# Side-chain edits in a minibinder for a tetratricopeptide repeat protein

A surface that mixes exposed aromatic and aliphatic side chains with charged ones poses a double problem: a binder must cover the nonpolar groups without stranding the charges away from water or a partner. Such a site, on a tetratricopeptide repeat protein from Cytophagales, was the target of a 68-residue minibinder. All structures and outcomes here were computed predictions, not laboratory results.

Target sequence: MSMKHLDRVKELLNYIEKEPENPFNLYALALEYQYQDKEKASFYFNKLLTEHKDYLATYYHAALFFANEEKLQKADKIFSDGIELAKAQNNLHAKKELENAYLNFQFEND

Starting binder: MSLKEKIRKLLESFPDLESLKPFFYEFFDAVFRALGSGKLPGGMSFSEAVDFYQLFRDTFDEVAEEFE

Backbone model:
Amino acid sequence: MSMKHLDRVKELLNYIEKEPENPFNLYALALEYQYQDKEKASFYFNKLLTEHKDYLATYYHAALFFANEEKLQKADKIFSDGIELAKAQNNLHAKKELENAYLNFQFEND
Amino acid sequence: MSLKEKIRKLLESFPDLESLKPFFYEFFDAVFRALGSGKLPGGMSFSEAVDFYQLFRDTFDEVAEEFE
Repeated sequence: MSMKHLDRVKELLNYIEKEPENPFNLYALALEYQYQDKEKASFYFNKLLTEHKDYLATYYHAALFFANEEKLQKADKIFSDGIELAKAQNNLHAKKELENAYLNFQFEND
Repeated sequence: MSLKEKIRKLLESFPDLESLKPFFYEFFDAVFRALGSGKLPGGMSFSEAVDFYQLFRDTFDEVAEEFE
């Protein structure tokens, strides 16, 4: 499994070189690293949040990642920003999913 | 039959898994774009889509190892 992780990272880095600003490739790397290398996961989530703010897929897992890293104020902002983005995009399913996750986050940290 | 076993049987039916890798990434790119637009029918959540992506990814790796 760890050797397959390294092979997959190499594949995704090659795809990023071909499409350096494709948010999916950055997101796939963030997901790949989130349990393996928290500094690299943080880098790719932050790159998505600053350079691809309209990529709605980021917000659910990025908020949970930073909450798990005890970055509670950052996680709170990511949840609230994601909910506002889902609302602006008329995406009720994503809005409800993010609201439920945000509520759970608030209960666990109050 | 579990979803993982269905994925495995599908992947085992292909003689060349390596050629499917670009399609795998393009497919999930399209899935996450469709979810972001609200156009994907069936009401799949981002949490469910990531679970499915990771299950497919891991099952792909397992089958590929068996074809060494």

Each variant was made from, and compared with, the best design up to that point, called the parent.

## S45T

S45T was a probable improvement in predicted binding and was carried forward. Serine and threonine in this binder loop both lay against target E97, while binder R33 gained a hydrogen bond to target N22. The branched side chain may have steadied the loop, but the local contacts did not explain the gain.

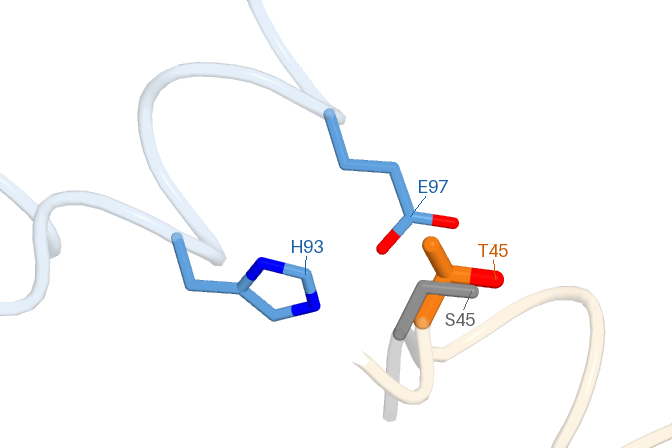
S45T beside target H93 and E97, with the old side chain gray, the new one orange and target residues blue. Each close-up shows one of several predicted models, with close polar atoms joined by dashes; the text counts only contacts that most of the models share.

## Y25F and D29M

The predicted outcome for Y25F with D29M was a large loss. In the parent's helix 2, Y25 hydrogen-bonded to target E11 and covered target L12, Y15 and F24, while D29 hydrogen-bonded to target N22 and touched F24. The variant could not be placed reliably, perhaps because both edits removed hydrogen-bonding groups.

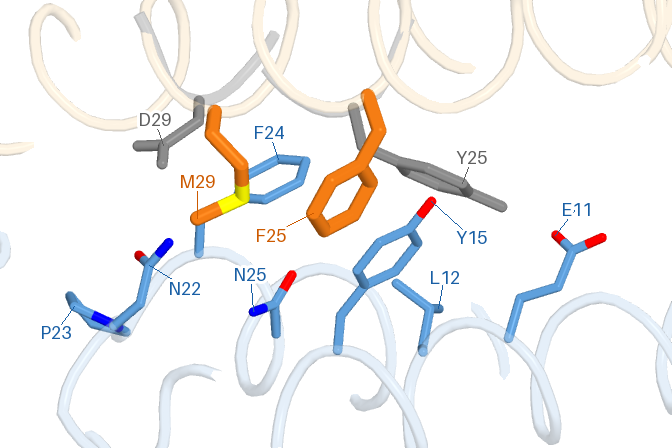
Y25F and D29M laid onto the parent's pose, with target E11, L12, Y15, N22, P23, F24 and N25.

## F46L and S47D

F46L with S47D seemed strongly unfavorable to modelled binding. In the parent's helix 3, F46 nestled against target L56, A57 and A94, S47 met target Y60, and both made backbone hydrogen bonds to target E97. The variant sat differently, with L46 on target L31 and D47 salt-bridged to target R8 but near the target's acidic E32. Either losing the ring or adding a carboxylate near E97 could have displaced it.

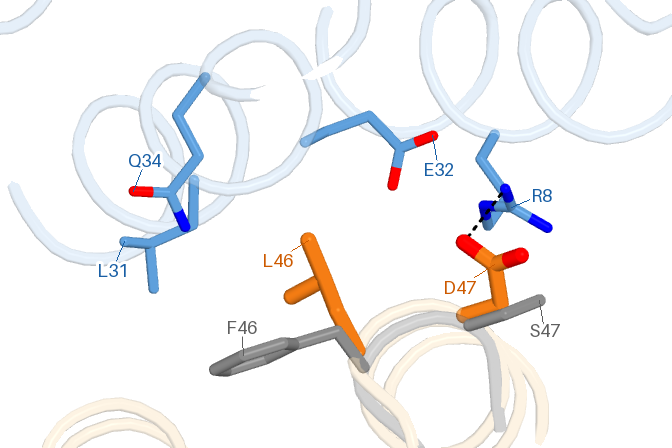
F46L and S47D, with the parent laid onto the new pose beside target R8, L31, E32 and Q34.

## G36A

G36A was a probable impairment of predicted binding. This helix 2 position kept its backbone hydrogen bond to target N91, so the contacts offered no explanation. The spot may have had little room for a methyl group, or required a backbone shape easier for glycine.

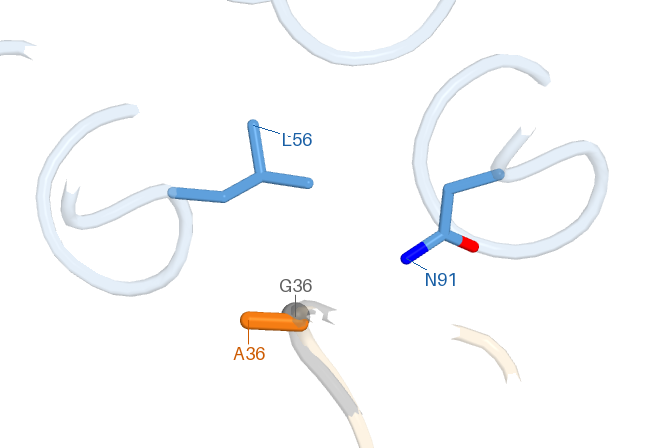
G36A beside target L56 and N91.

## F32L and S37E

Relative to the parent, F32L with S37E gave a large computed loss. In binder helix 2, F32 had bridged target F24, Y27 and A57, whereas S37 only grazed target N91. No dependable binding arrangement emerged. Reduced aromatic packing plausibly contributed, though the edits were not separated.

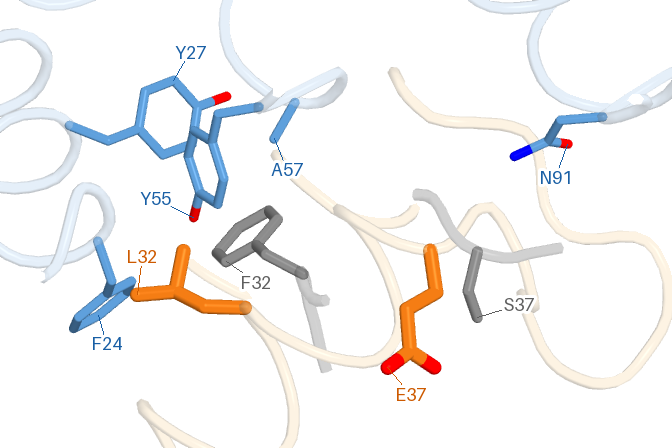
F32L and S37E laid onto the parent's pose, with target F24, Y27, Y55, A57 and N91.

## F46I and S47T

F46I with S47T appeared highly detrimental to predicted binding. The parent's packing on target L56, A57, A94 and Y60 and its backbone bonds to target E97 gave way to an uncertain placement. Adjacent β-branched residues may have suited the start of helix 3 poorly, and isoleucine lacked the ring's reach.

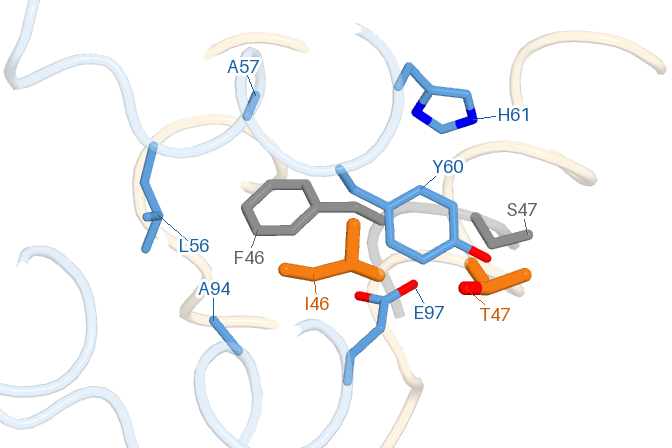
F46I and S47T laid onto the parent's pose, with target L56, A57, Y60, H61, A94 and E97.

## F46L and D58N

F46L with D58N was a probable impairment, and a large one, in the predictions. The binder again shifted: L46 met target L31 instead of the patch around target L56, and position 58 in helix 3, previously without a steady partner, hydrogen-bonded to target E11 and Y15. Replacement of F46 was common to these helix 3 variants, which implicated the ring without isolating it.

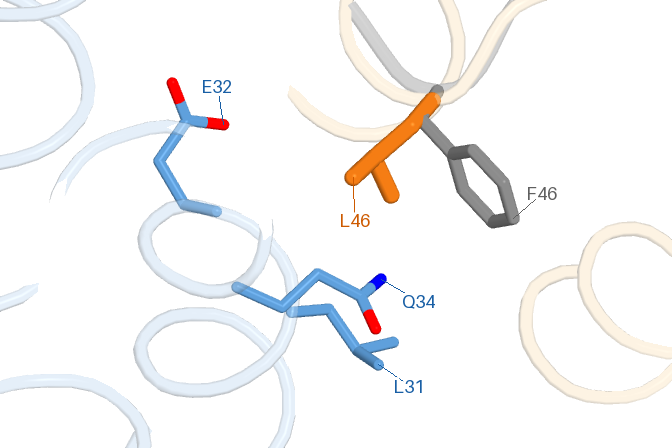
F46L, with the parent laid onto the new pose beside target L31, E32 and Q34.

## Q54L and R57L

The computed outcome for Q54L with R57L was a gain, and this variant became the parent. In helix 3, R57 had formed a salt bridge with target E32 but lay against the like-charged target R8. Leucine kept the R8 packing without the charge, while position 54 remained marginal. Binder D58 gained a salt bridge to R8 and binder Y53 reached target F24, although binder F32 lost target A57. Relief of repulsion may have outweighed the lost salt bridge.

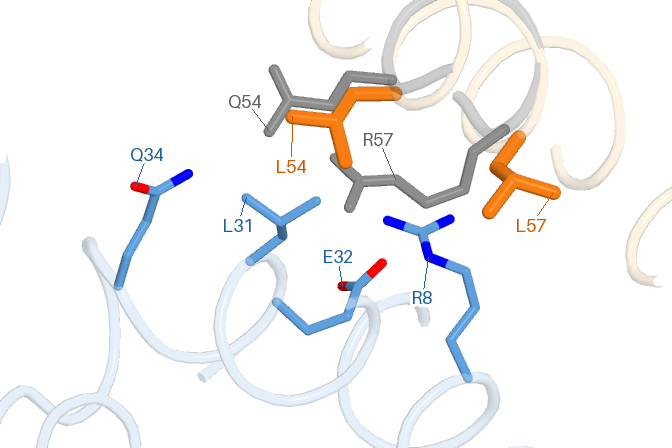
Q54L and R57L beside target R8, L31, E32 and Q34.

## S37E and S47A

S37E with S47A seemed favorable to modelled binding, and both edits were kept. Binder position 37 still only brushed target N91. A47 retained serine's contact with target Y60 and backbone bond to target E97, and binder F32 regained target A57. Alanine, small, nonpolar and helix-favoring, may have fitted better against the tyrosine, but either edit could have been responsible.

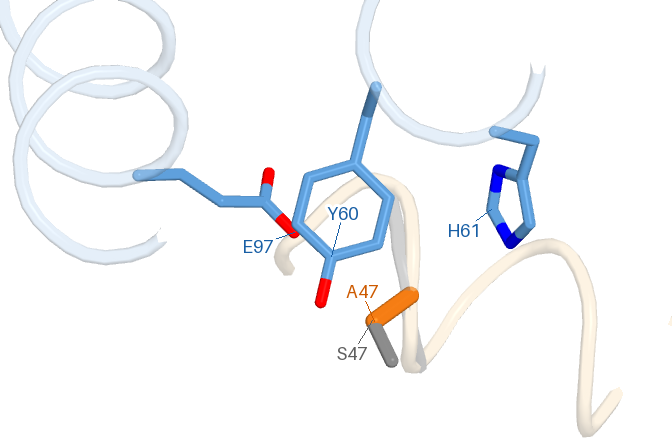
S47A beside target Y60, H61 and E97.

## F32L and G36A

F32L with G36A probably impaired binding, as modelled. Binder L32 still touched target F24 and Y27 but no longer A57, consistent with its shorter reach, and A36 kept the backbone bond to target N91. Binder F46 picked up target A94. Leucine at 32 was thus compatible with a defined interface here.

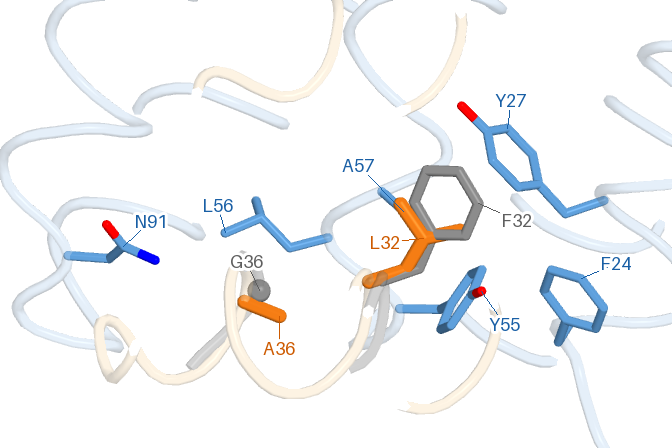
F32L and G36A beside target F24, Y27, Y55, L56, A57 and N91.

## G36A in the updated parent

For G36A alone, the predicted outcome was again a loss. The backbone bond to target N91 persisted and binder E18 no longer lay near the like-charged target E11, so the contacts did not account for it. This edit could therefore have explained at least part of the preceding result.

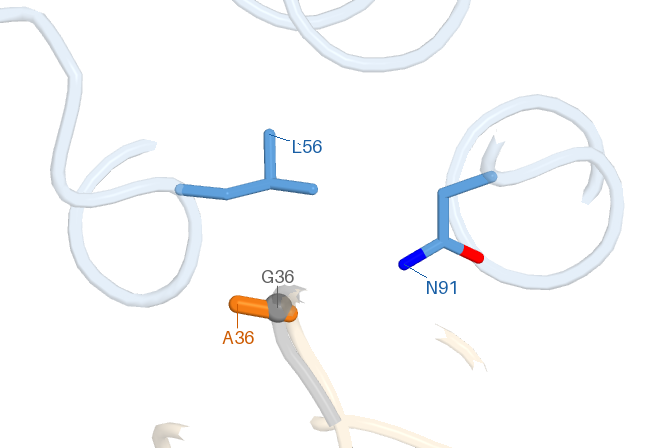
G36A with target L56 and N91.

## P22W and G36L

P22W with G36L appeared very unfavorable to computed binding. In the parent's helix 2, P22 had skimmed target Y15 and G36 had bonded through its backbone to target N91; the variant had no well-defined position. Leucine plausibly aggravated the problem seen with alanine at 36, though the bulky tryptophan may also have interfered.

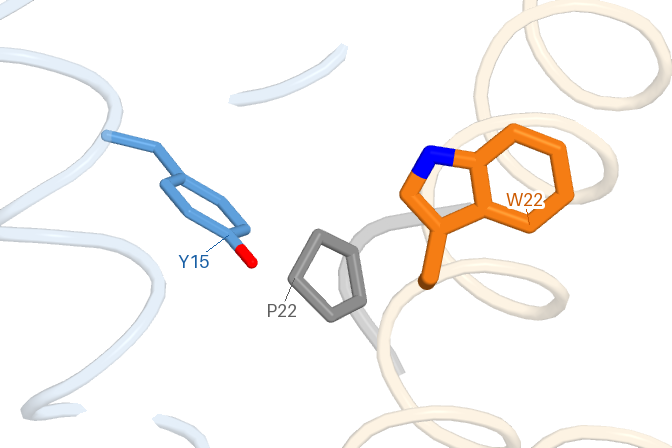
P22W laid onto the parent's pose, with target Y15.

## E37L and L57W

E37L with L57W was a probable severe impairment of predicted binding. Binder E37 had made only glancing contact with target N91, and L57 had rested on target R8. The variant could not be docked with confidence. Tryptophan may have been too large beside R8, or leucine unsuited to the peripheral position 37.

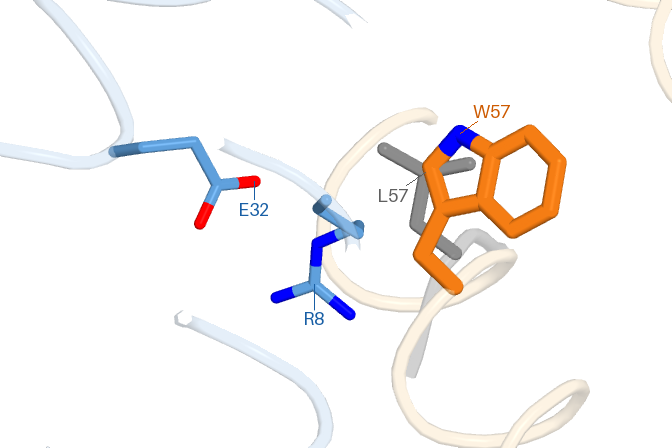
L57W laid onto the parent's pose, with target R8 and E32.

## V50N and Y53R

Against the parent, V50N with Y53R produced a large predicted loss. In helix 3, V50 had fitted among target Y27, L31 and H61, which asparagine scarcely reached. R53 kept tyrosine's contact with target F24 but lost L31, and binder F32 lost target A57. Both edits put strongly polar groups on a largely hydrophobic surface, a likely cause.

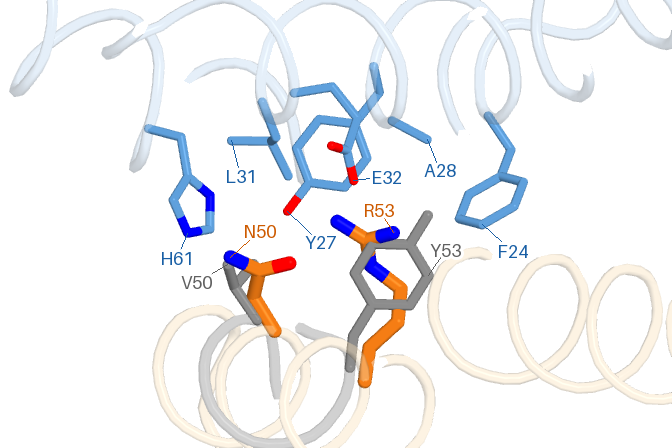
V50N and Y53R beside target F24, Y27, A28, L31, E32 and H61.

## F32L and L35R

F32L with L35R seemed sharply unfavorable to modelled binding. Binder F32 had covered target F24, Y27 and A57, and L35, a helical turn away, had made a backbone bond to target N91. No reliable complex was predicted. A smaller side chain at 32 and a new charge nearby may together have disrupted the nonpolar packing.

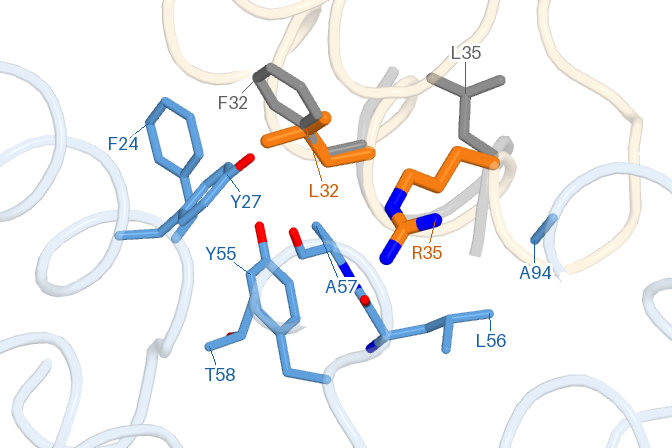
F32L and L35R laid onto the parent's pose, with target F24, Y27, Y55, L56, A57, T58 and A94.

## K21D and F32W

K21D with F32W was a probable major impairment of computed binding. In helix 2, K21 had formed a salt bridge with target E11, and F32 had occupied the patch around target F24 and Y27. The variant's placement was uncertain. Aspartate could have repelled E11 and tryptophan could have overfilled the patch, but neither effect was isolated.

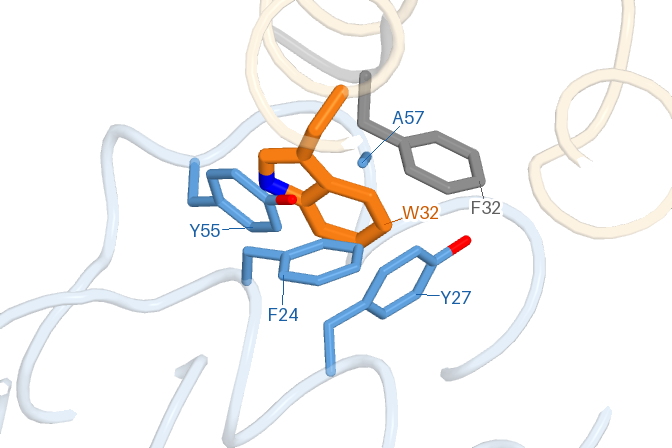
F32W laid onto the parent's pose, with target F24, Y27, Y55 and A57.

## Y53R

The predicted outcome for Y53R alone was a large loss. The binder's tyrosine had lain across target F24 and L31, and with arginine no trustworthy arrangement was found. This edit was therefore damaging without V50N, presumably because a flexible, charged chain could not replace a ring on nonpolar residues.

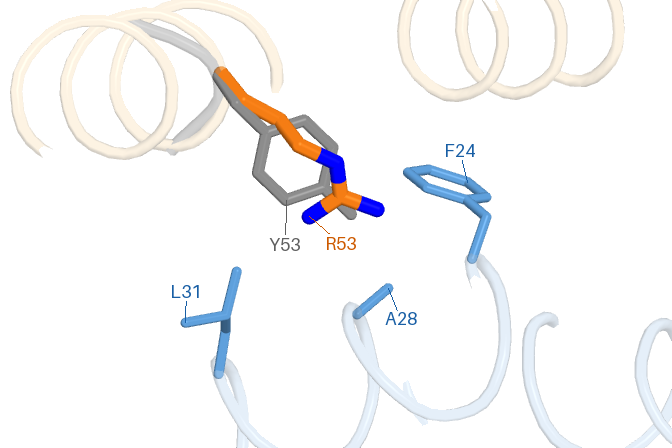
Y53R laid onto the parent's pose, with target F24, A28 and L31.

## The resulting design and the target's preferences

The best design carried S37E, S45T, S47A, Q54L and R57L. It was predicted to bind far better than the starting binder, with a confidently modelled interface.

Final binder: MSLKEKIRKLLESFPDLESLKPFFYEFFDAVFRALGEGKLPGGMTFAEAVDFYLLFLDTFDEVAEEFE

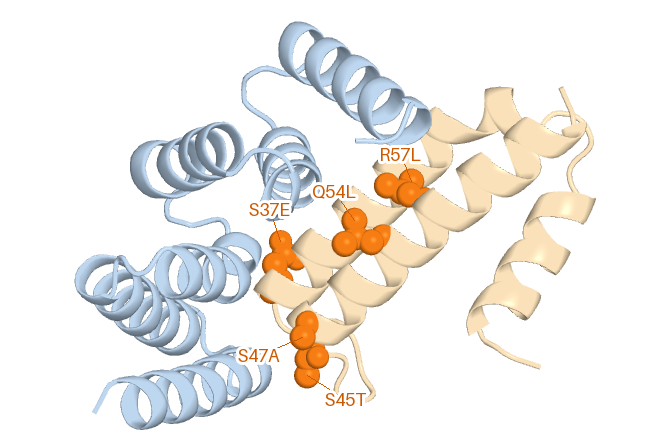
The final complex, with the target pale blue, the binder pale orange and side chains that differ from the start as orange spheres.

The predictions favored a nonpolar, largely aromatic binder face: F32 on target F24, Y27 and A57; F46 on target L56 and A57; V50 among target Y27, L31 and H61; and Y53 on target F24 and L31. Of these, only Y53 was edited alone. Around that core, they favored keeping polar partners, with binder K21 and Y25 facing target E11 and binder D29 facing target N22.

Small residues were preferred where the binder's backbone met target N91 and E97: glycine at 36 and alanine at 47, with threonine nearby at 45. Beside target R8, the favored design offered an uncharged leucine at 57 and the acidic D58 and D61. The predictions argued most directly against a side chain at binder position 36 and arginine at 53. From paired edits, they also argued against resizing F32 or F46, making position 50 polar, and placing positive charge or a bulky ring next to target R8.